# Shaping a helical minibinder to a DUF2493 protein

The target, a DUF2493 domain-containing protein from a marine sediment metagenome: MKLLVTGDREWDRTDSMVDAFEDLFGTYNVKPSDIILIHGNCRGADKMAGEIGEFLGIDVRSYPAHWRHTDECLKDCREMQGRPAGVIRNGKMLTDNPDIELALSFHTDLAKSKGTGDMCRRVDKAGIDRRHFDD

The starting design, a 90-residue minibinder: DLRAALKEDLRELRDEYREAVAGLPPAIRPDVLQELDIIAAMYALKAFLEVRESGSPEDRERLIAEGRAEFMEHVKEEIEEVKEEAEEEE

Co-folded model of the target and the binder:
Amino acid sequence: MKLLVTGDREWDRTDSMVDAFEDLFGTYNVKPSDIILIHGNCRGADKMAGEIGEFLGIDVRSYPAHWRHTDECLKDCREMQGRPAGVIRNGKMLTDNPDIELALSFHTDLAKSKGTGDMCRRVDKAGIDRRHFDD
Amino acid sequence: DLRAALKEDLRELRDEYREAVAGLPPAIRPDVLQELDIIAAMYALKAFLEVRESGSPEDRERLIAEGRAEFMEHVKEEIEEVKEEAEEEE
């Protein structure tokens, strides 16, 4: 199963994260070795899911944003300098991973979020099933 | 059921390490609690997987108890390390 995680950079709710993983292992009946976990390498939900995933033996793949552009950046990165680095990274996560089967989103107020909301809109537009956790 | 049993165990663990952390300086206490919350989740999920893989009701209580003991050893080491660091910064 290829899994995408997105959420609040202030996410500290471990109970919902435990519920999410227990659903994967129990309800979906997948093993840690059968999971590839994709996240945006942010604080909060991304870091929490990534650390738990690594501890359990999940193949965790992070997608950090280029918040600072250098002369060594790719041409498209420099030419998109007017776009937020997080928006570019979110798009790359989907274009590089067209086979994502499930997305998990963690935010107490998704309607007011910026980065998480952007990722969720992209996920939904791609037709990827998404489970949201707000507590 | 297994999921309910692990959630109850996790609540009991949290009560225990939250009390143990109460003696730490208030400035670092929230960060230590967040770290322990994540580690508790790690061990709870590990125990869930081990019990499921076992498939034996007889092993359930033992595997949960072993995971709990391993986690509490980690808590003691973490608290001791944090206290030493705080004393060195005086």

The site is mostly helical. It has a hydrophobic patch built from target Val18, Phe21, Phe25, Met48, Ile52, Phe55 and Leu56, bordered by an acidic edge of Asp15, Asp19, Glu22 and Asp23. The binder lays helix 2 across the patch, while helix 1 faces the acids and helix 3 makes no steady contact.

All structures here are computed, and every effect on binding is a prediction drawn from them, not a measurement. Each variant adds several swaps to the parent, meaning the best design so far, and is compared with it.

## Helix 2 and the hydrophobic patch

With Ala41Lys + Tyr43Ile + Leu45Ala + Phe48Trp, affinity for the target will probably fall sharply. In the parent, binder Leu45 nestles among target Val18, Phe21, Glu22 and Leu56, while binder Tyr43 and Phe48 lean on target Phe55 and Phe25, respectively. The variant has no reliable pose to inspect. Plausibly, alanine leaves a cavity and Lys41 pushes a charge toward greasy surface. The starting design stays the parent.

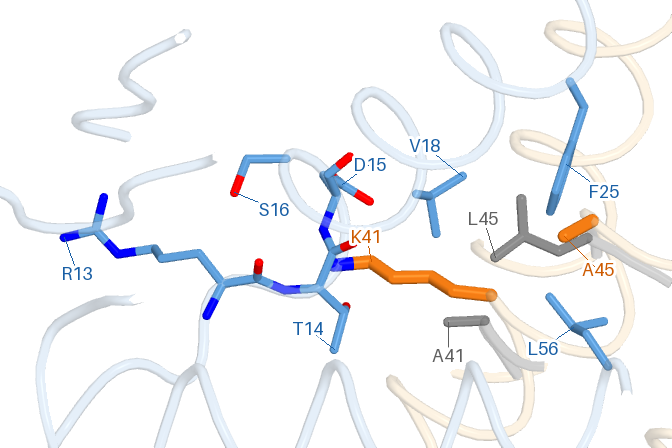
Leu45Ala and Ala41Lys on the parent's pose near target Val18, Phe25 and Leu56, with old side chains gray, new ones orange and target residues blue. The close-ups each come from a single predicted structure, whose polar contacts are dashed; only those that persist from model to model count as bonds in the text.

For the Lys7Arg + Met42Gln + Glu70Lys + His74Arg variant, binding is expected to increase relative to the parent. Binder Gln42 rests against target Ile52 and Phe55 as methionine did, and its amide adds a hydrogen bond to the backbone of target Glu51. Binder Arg7 keeps the salt bridge to target Asp19, and the helix 3 swaps make no lasting contact. The new bond is an appealing explanation, though no variant isolates it. All four swaps carry forward.

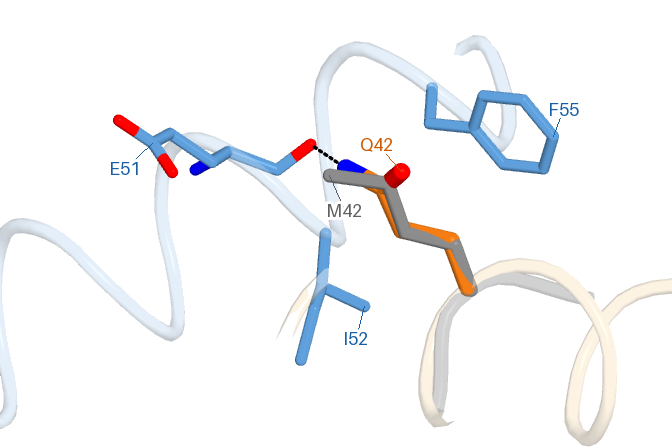
Met42Gln beside target Glu51, Ile52 and Phe55.

## Around target Phe25

Modeling suggests that, upon Asp37Ser + Leu49Phe + Arg52Val, the binder loses affinity. Binder Leu49 sits against target Phe25, Pro32 and Leu56, whereas phenylalanine trades Leu56 for Lys31, perhaps because a flat ring fits this corner less well. Binder Val52 grazes target Phe25 but falls short of Gly26 and Asn29, which arginine brushed. Binder position 37 only skims target Thr14 either way.

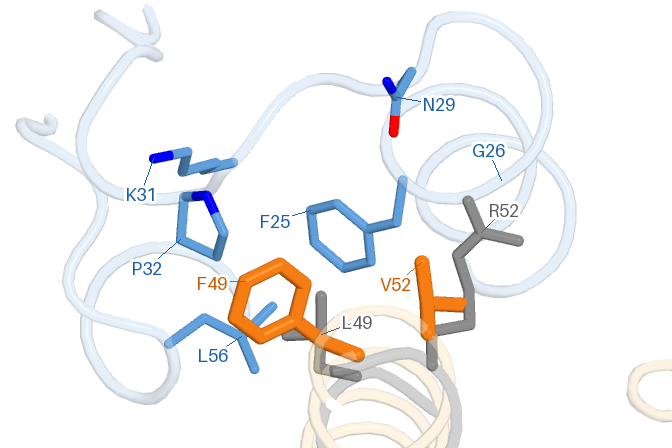
Leu49Phe and Arg52Val with target Phe25, Asn29, Lys31, Pro32 and Leu56.

Engineered into the parent, Arg3Gln + Phe48Leu + Leu49Met + Arg52Lys is predicted to loosen binding. Neutral glutamine cannot replace the salt bridges from binder Arg3 to target Asp19, Glu22 and Asp23. Binder Leu48 loses target Phe25, and binder Met49 loses target Leu56. The new lysine does hydrogen-bond to target Asn29 and the Phe25 backbone, but apparently that is too little compensation.

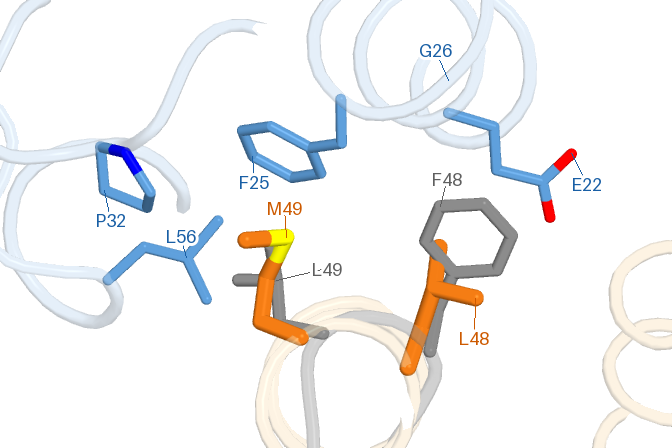
Leu49Met and Phe48Leu with target Glu22, Phe25, Pro32 and Leu56.

## The binder's flanking arginines

With Arg14Val + Ala47Asn + Pro57Leu + Gly67Leu present, the binder's modeled hold loosens greatly. Binder Arg14 forms a salt bridge with target Asp15 and a hydrogen bond with target Thr14, and short, nonpolar valine can do neither. That is the most visible loss. The other swaps lie outside the interface, although they might disturb the binder's own fold.

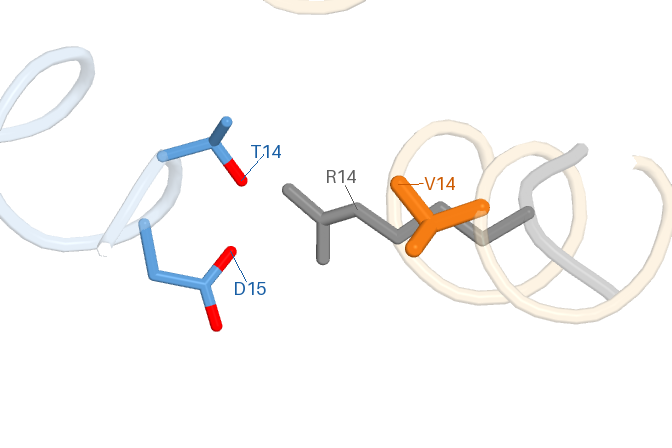
Arg14Val opposite target Thr14 and Asp15.

With Arg52Ile + Arg68Asn + Lys76Arg, affinity will probably decrease. The binder also docks differently: its residue 52, previously at the fringe of target Phe25, Gly26 and Asn29, now grazes target Thr14. Neither helix 3 position engages the target before or after, and such light contacts do not explain the move.

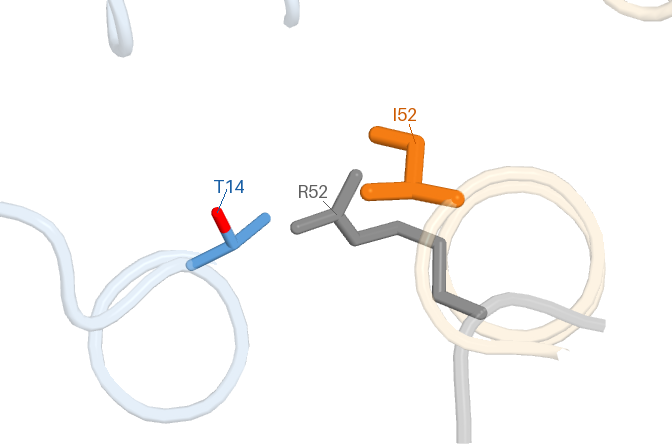
Arg52Ile near target Thr14, with the parent overlaid on the variant's pose.

For Arg7Ile + Lys46Asn + Leu49Pro + Arg52Asp, binding is expected to drop far below the parent's. No trustworthy pose emerges, so the reasons are inferred. Isoleucine cannot keep binder Arg7's salt bridge to target Asp19, and asparagine offers target Phe55 less hydrocarbon than binder Lys46 does. Proline probably distorts helix 2, and aspartate adds negative charge near an already acidic surface.

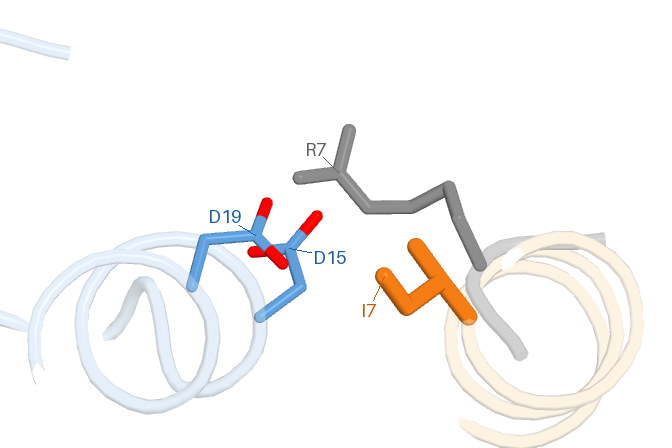
Arg7Ile facing target Asp15 and Asp19.

## The periphery and target Phe55

Modeling suggests that, upon Ala27Gly + Glu80Ala + Glu88Ala, the binder gains affinity. None of these positions, in a loop and helix 3, steadily touches the target, yet helix 1 changes its contacts. Binder Leu10 now meets target Val18, binder Arg7 moves from target Asp19 to Glu22, and binder Arg3 gives up its Asp19 bridge and leans on target Gly26 instead of Glu22.

A more flexible loop might let the helix settle, or shedding two negative charges might ease repulsion from the acidic site. The contacts cannot decide between these ideas. This variant becomes the parent.

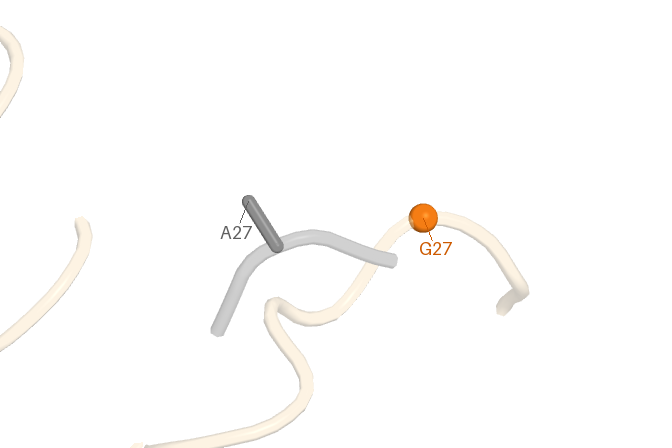
Ala27Gly with the parent overlaid on the variant's pose and no target residue near enough to draw.

Built into this parent, Ala5Leu + Ala22Gly + Lys46Gln weakens predicted binding. Binder residue 46 lies against target Phe55 as either lysine or glutamine, and the other two positions stay clear of the target, so the contacts offer no explanation. Glycine may destabilize helix 1, or the lost positive charge may matter.

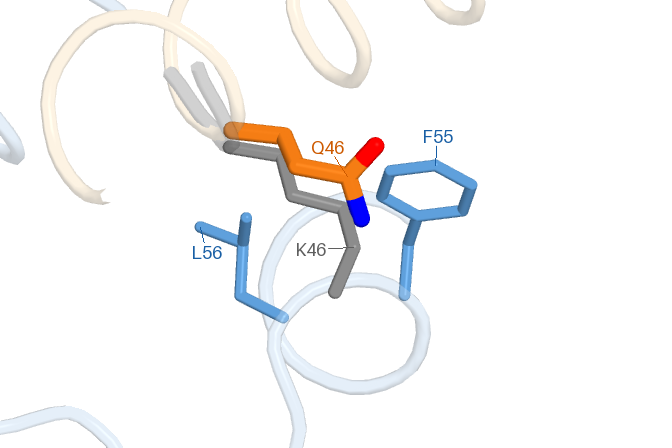
Lys46Gln beside target Phe55 and Leu56.

## The center of the patch and its borders

Provided Gln34Leu + Glu35Gln + Gln42Ile + Leu45Trp is present, the binder's grip is predicted to slacken severely. The variant cannot be placed with confidence. Tryptophan may be too bulky for the space binder Leu45 fills among target Val18, Phe21 and Leu56. Nonpolar replacements also cannot make the hydrogen bonds from binder Gln34 and Gln42 to the target backbone at Asp12 and Glu51. Any benefit from neutralizing binder Glu35, close to target Glu51, is hidden.

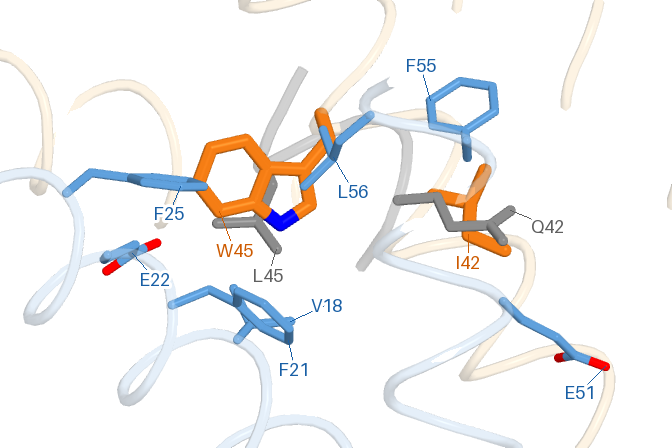
Leu45Trp and Gln42Ile with target Val18, Phe21, Glu51, Phe55 and Leu56.

With Pro30Arg + Ala44Ile + Glu90Gln, affinity will probably decline. Binder Arg30 gains a salt bridge to target Glu10 but also approaches the like charge of target Arg43. Binder Ile44 brushes target Val18 and Glu22, while binder Leu10 and Arg7 lose their respective packing against those residues, so the larger side chain may be crowding helix 1. Binder residue 90 remains uninvolved.

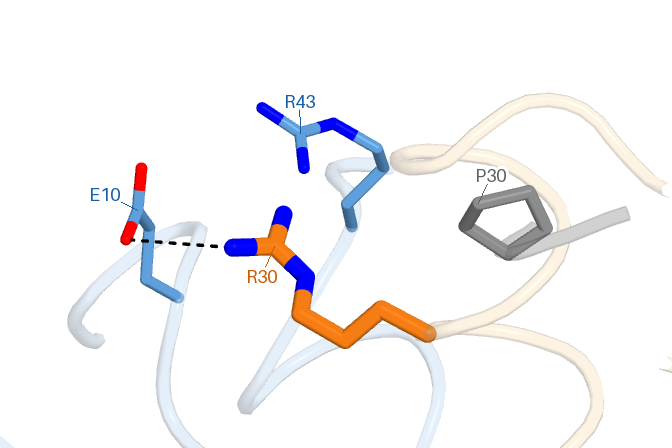
Pro30Arg near target Glu10 and Arg43, with the parent overlaid on the variant's pose.

For Arg3Gln + Glu35Asn + Leu45Asn + Glu53Asp, binding is expected to be much weaker than the parent's. There is no dependable pose, but asparagine at binder position 45 would put a polar amide into a hydrophobic hollow. Binder Arg3's salt bridges to target Glu22 and Asp23 would also go. The binder's Glu35, near target Glu51, and its Glu53, just grazing target Lys31, seem to have less to lose.

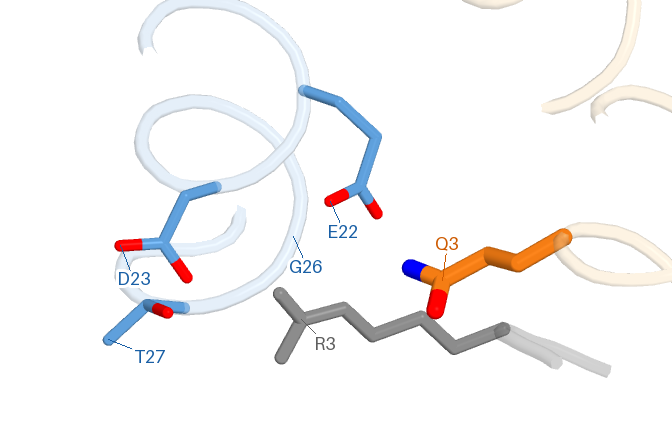
Arg3Gln on the parent's pose beside target Glu22, Asp23, Gly26 and Thr27.

## The target loop beyond Phe25

Modeling suggests that Arg52Lys + Ser54Gly + Val82Ala + Lys83Arg costs the binder affinity. In the current parent, binder Arg52 hydrogen-bonds to the backbone of target Phe25 and Val30. Lysine keeps the charge but instead rests on Phe25 and bonds to target Asn29, perhaps because it lacks arginine's forked set of donors. Binder Arg7 also lets go of target Glu22, and binder Arg3 of target Gly26. The remaining swaps make no steady contact but could act through the fold.

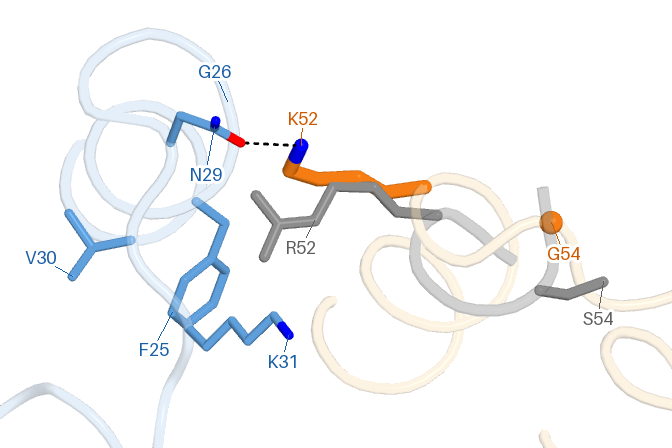
Arg52Lys and Ser54Gly near target Phe25, Asn29, Val30 and Lys31.

Introduced into the parent, Arg3Ser + Arg14Trp + Phe48Lys + Arg52Trp greatly loosens computed binding. The helix 1 swaps remove salt bridges to target Asp15, Glu22 and Asp23. Binder Lys48 makes its own bridge to Glu22 but leaves target Phe25, and binder Trp52 spreads over the target loop without arginine's backbone bonds. Broader packing there seems unable to repay the combined losses.

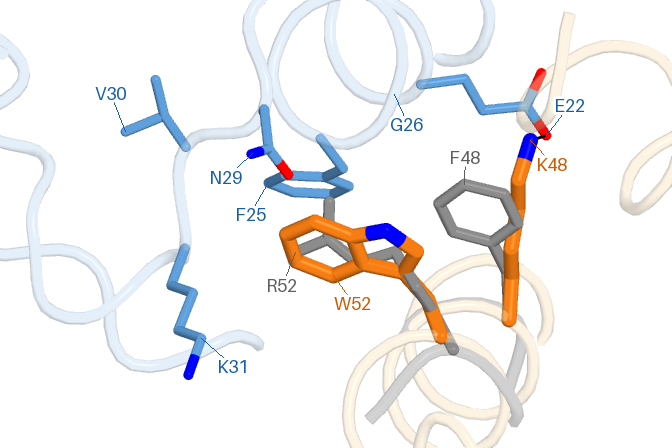
Arg52Trp and Phe48Lys with target Glu22, Phe25, Asn29, Val30 and Lys31.

## Where both helices meet target Val18 and Glu22

With Arg7Met + Tyr43Val + Phe48Tyr + Leu49Met in place, the binder's hold is predicted to loosen a great deal. Binder Tyr48 adds a hydrogen bond to target Glu22, but binder Met7 cannot keep arginine's salt bridge to that acid. Binder Val43 hardly reaches target Phe55, binder Met49 trades target Pro32 and Leu56 for Lys31, and binder Ile38 comes away from target Met48. These scattered losses probably outweigh the new bond.

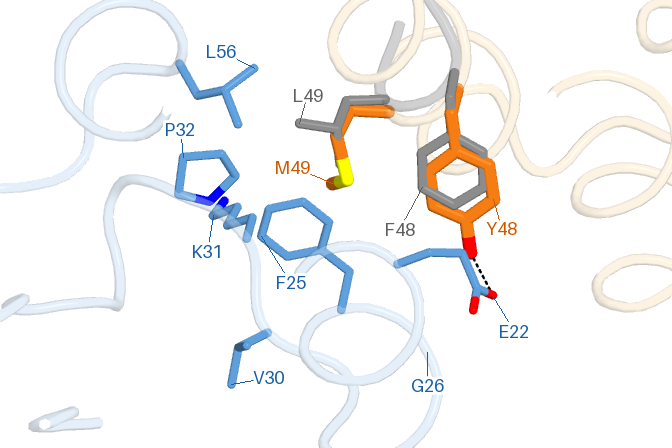
Leu49Met and Phe48Tyr with target Glu22, Phe25, Lys31, Pro32 and Leu56.

With Leu10Ser + Gln34Leu + Leu45Val, affinity will probably fall. Binder Val45 keeps leucine's partners and adds target Phe25, so the cost may lie elsewhere. Binder Ser10 no longer reaches target Val18 or Glu22, and binder Leu34 touches target Asp12 without bonding to its backbone. The salt bridge from binder Arg7 to target Glu22 disappears too, as does the hydrogen bond from binder Asp37 to target Thr14.

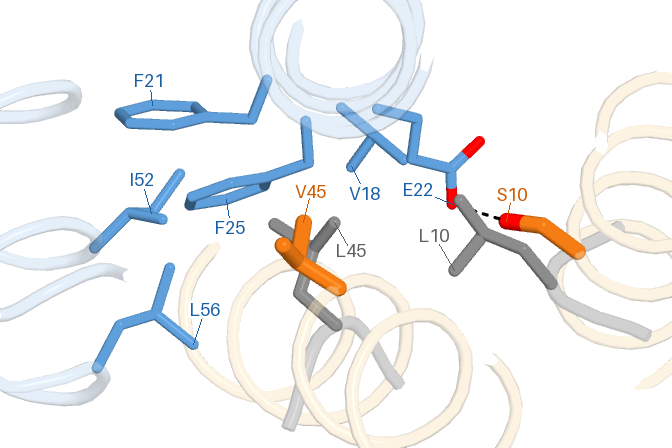
Leu45Val and Leu10Ser with target Val18, Phe21, Glu22, Phe25 and Leu56.

## The whole interface

The best design combines Lys7Arg + Met42Gln + Glu70Lys + His74Arg with Ala27Gly + Glu80Ala + Glu88Ala. It is predicted to bind far better than the start, and its interface is modeled with confidence.

Its sequence: DLRAALREDLRELRDEYREAVAGLPPGIRPDVLQELDIIAAQYALKAFLEVRESGSPEDRERLIAEGRAKFMERVKEEIAEVKEEAEAEE

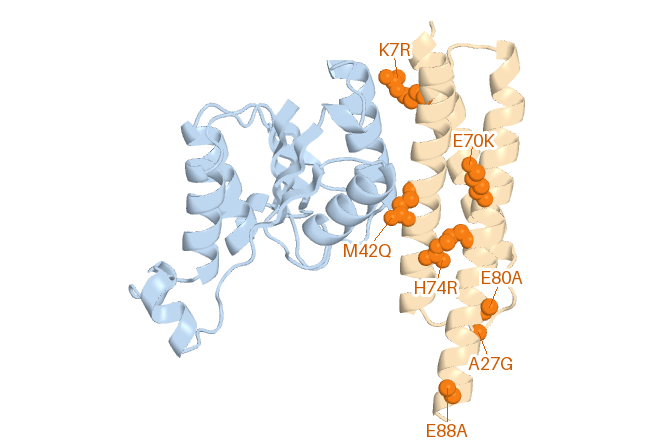
The final complex, with the target pale blue, the binder pale orange and side chains that differ from the start as orange spheres.

The predictions favor a hydrophobic stripe along binder helix 2: Leu45 among target Val18, Phe21 and Leu56, Phe48 and Leu49 around target Phe25, Ile38 on target Met48, and Tyr43 and Lys46 on target Phe55. Around that stripe they favor hydrogen-bond donors that reach the target backbone, namely binder Gln34, Gln42 and Arg52. On helix 1, they favor arginines at positions 3, 7, 14 and 18 to pair with target Asp15, Glu22 and Asp23, with binder Leu10 covering target Val18.

Because swaps always come in groups, lessons about single positions are inferences. Both retained groups make the binder less negative, which may suit this acidic site. The predictions argue against tiny, polar or very bulky residues at binder position 45, proline within the contact stripe, reshaping Phe48 or Leu49, and giving up the interface arginines, even when a replacement offers a new contact of its own.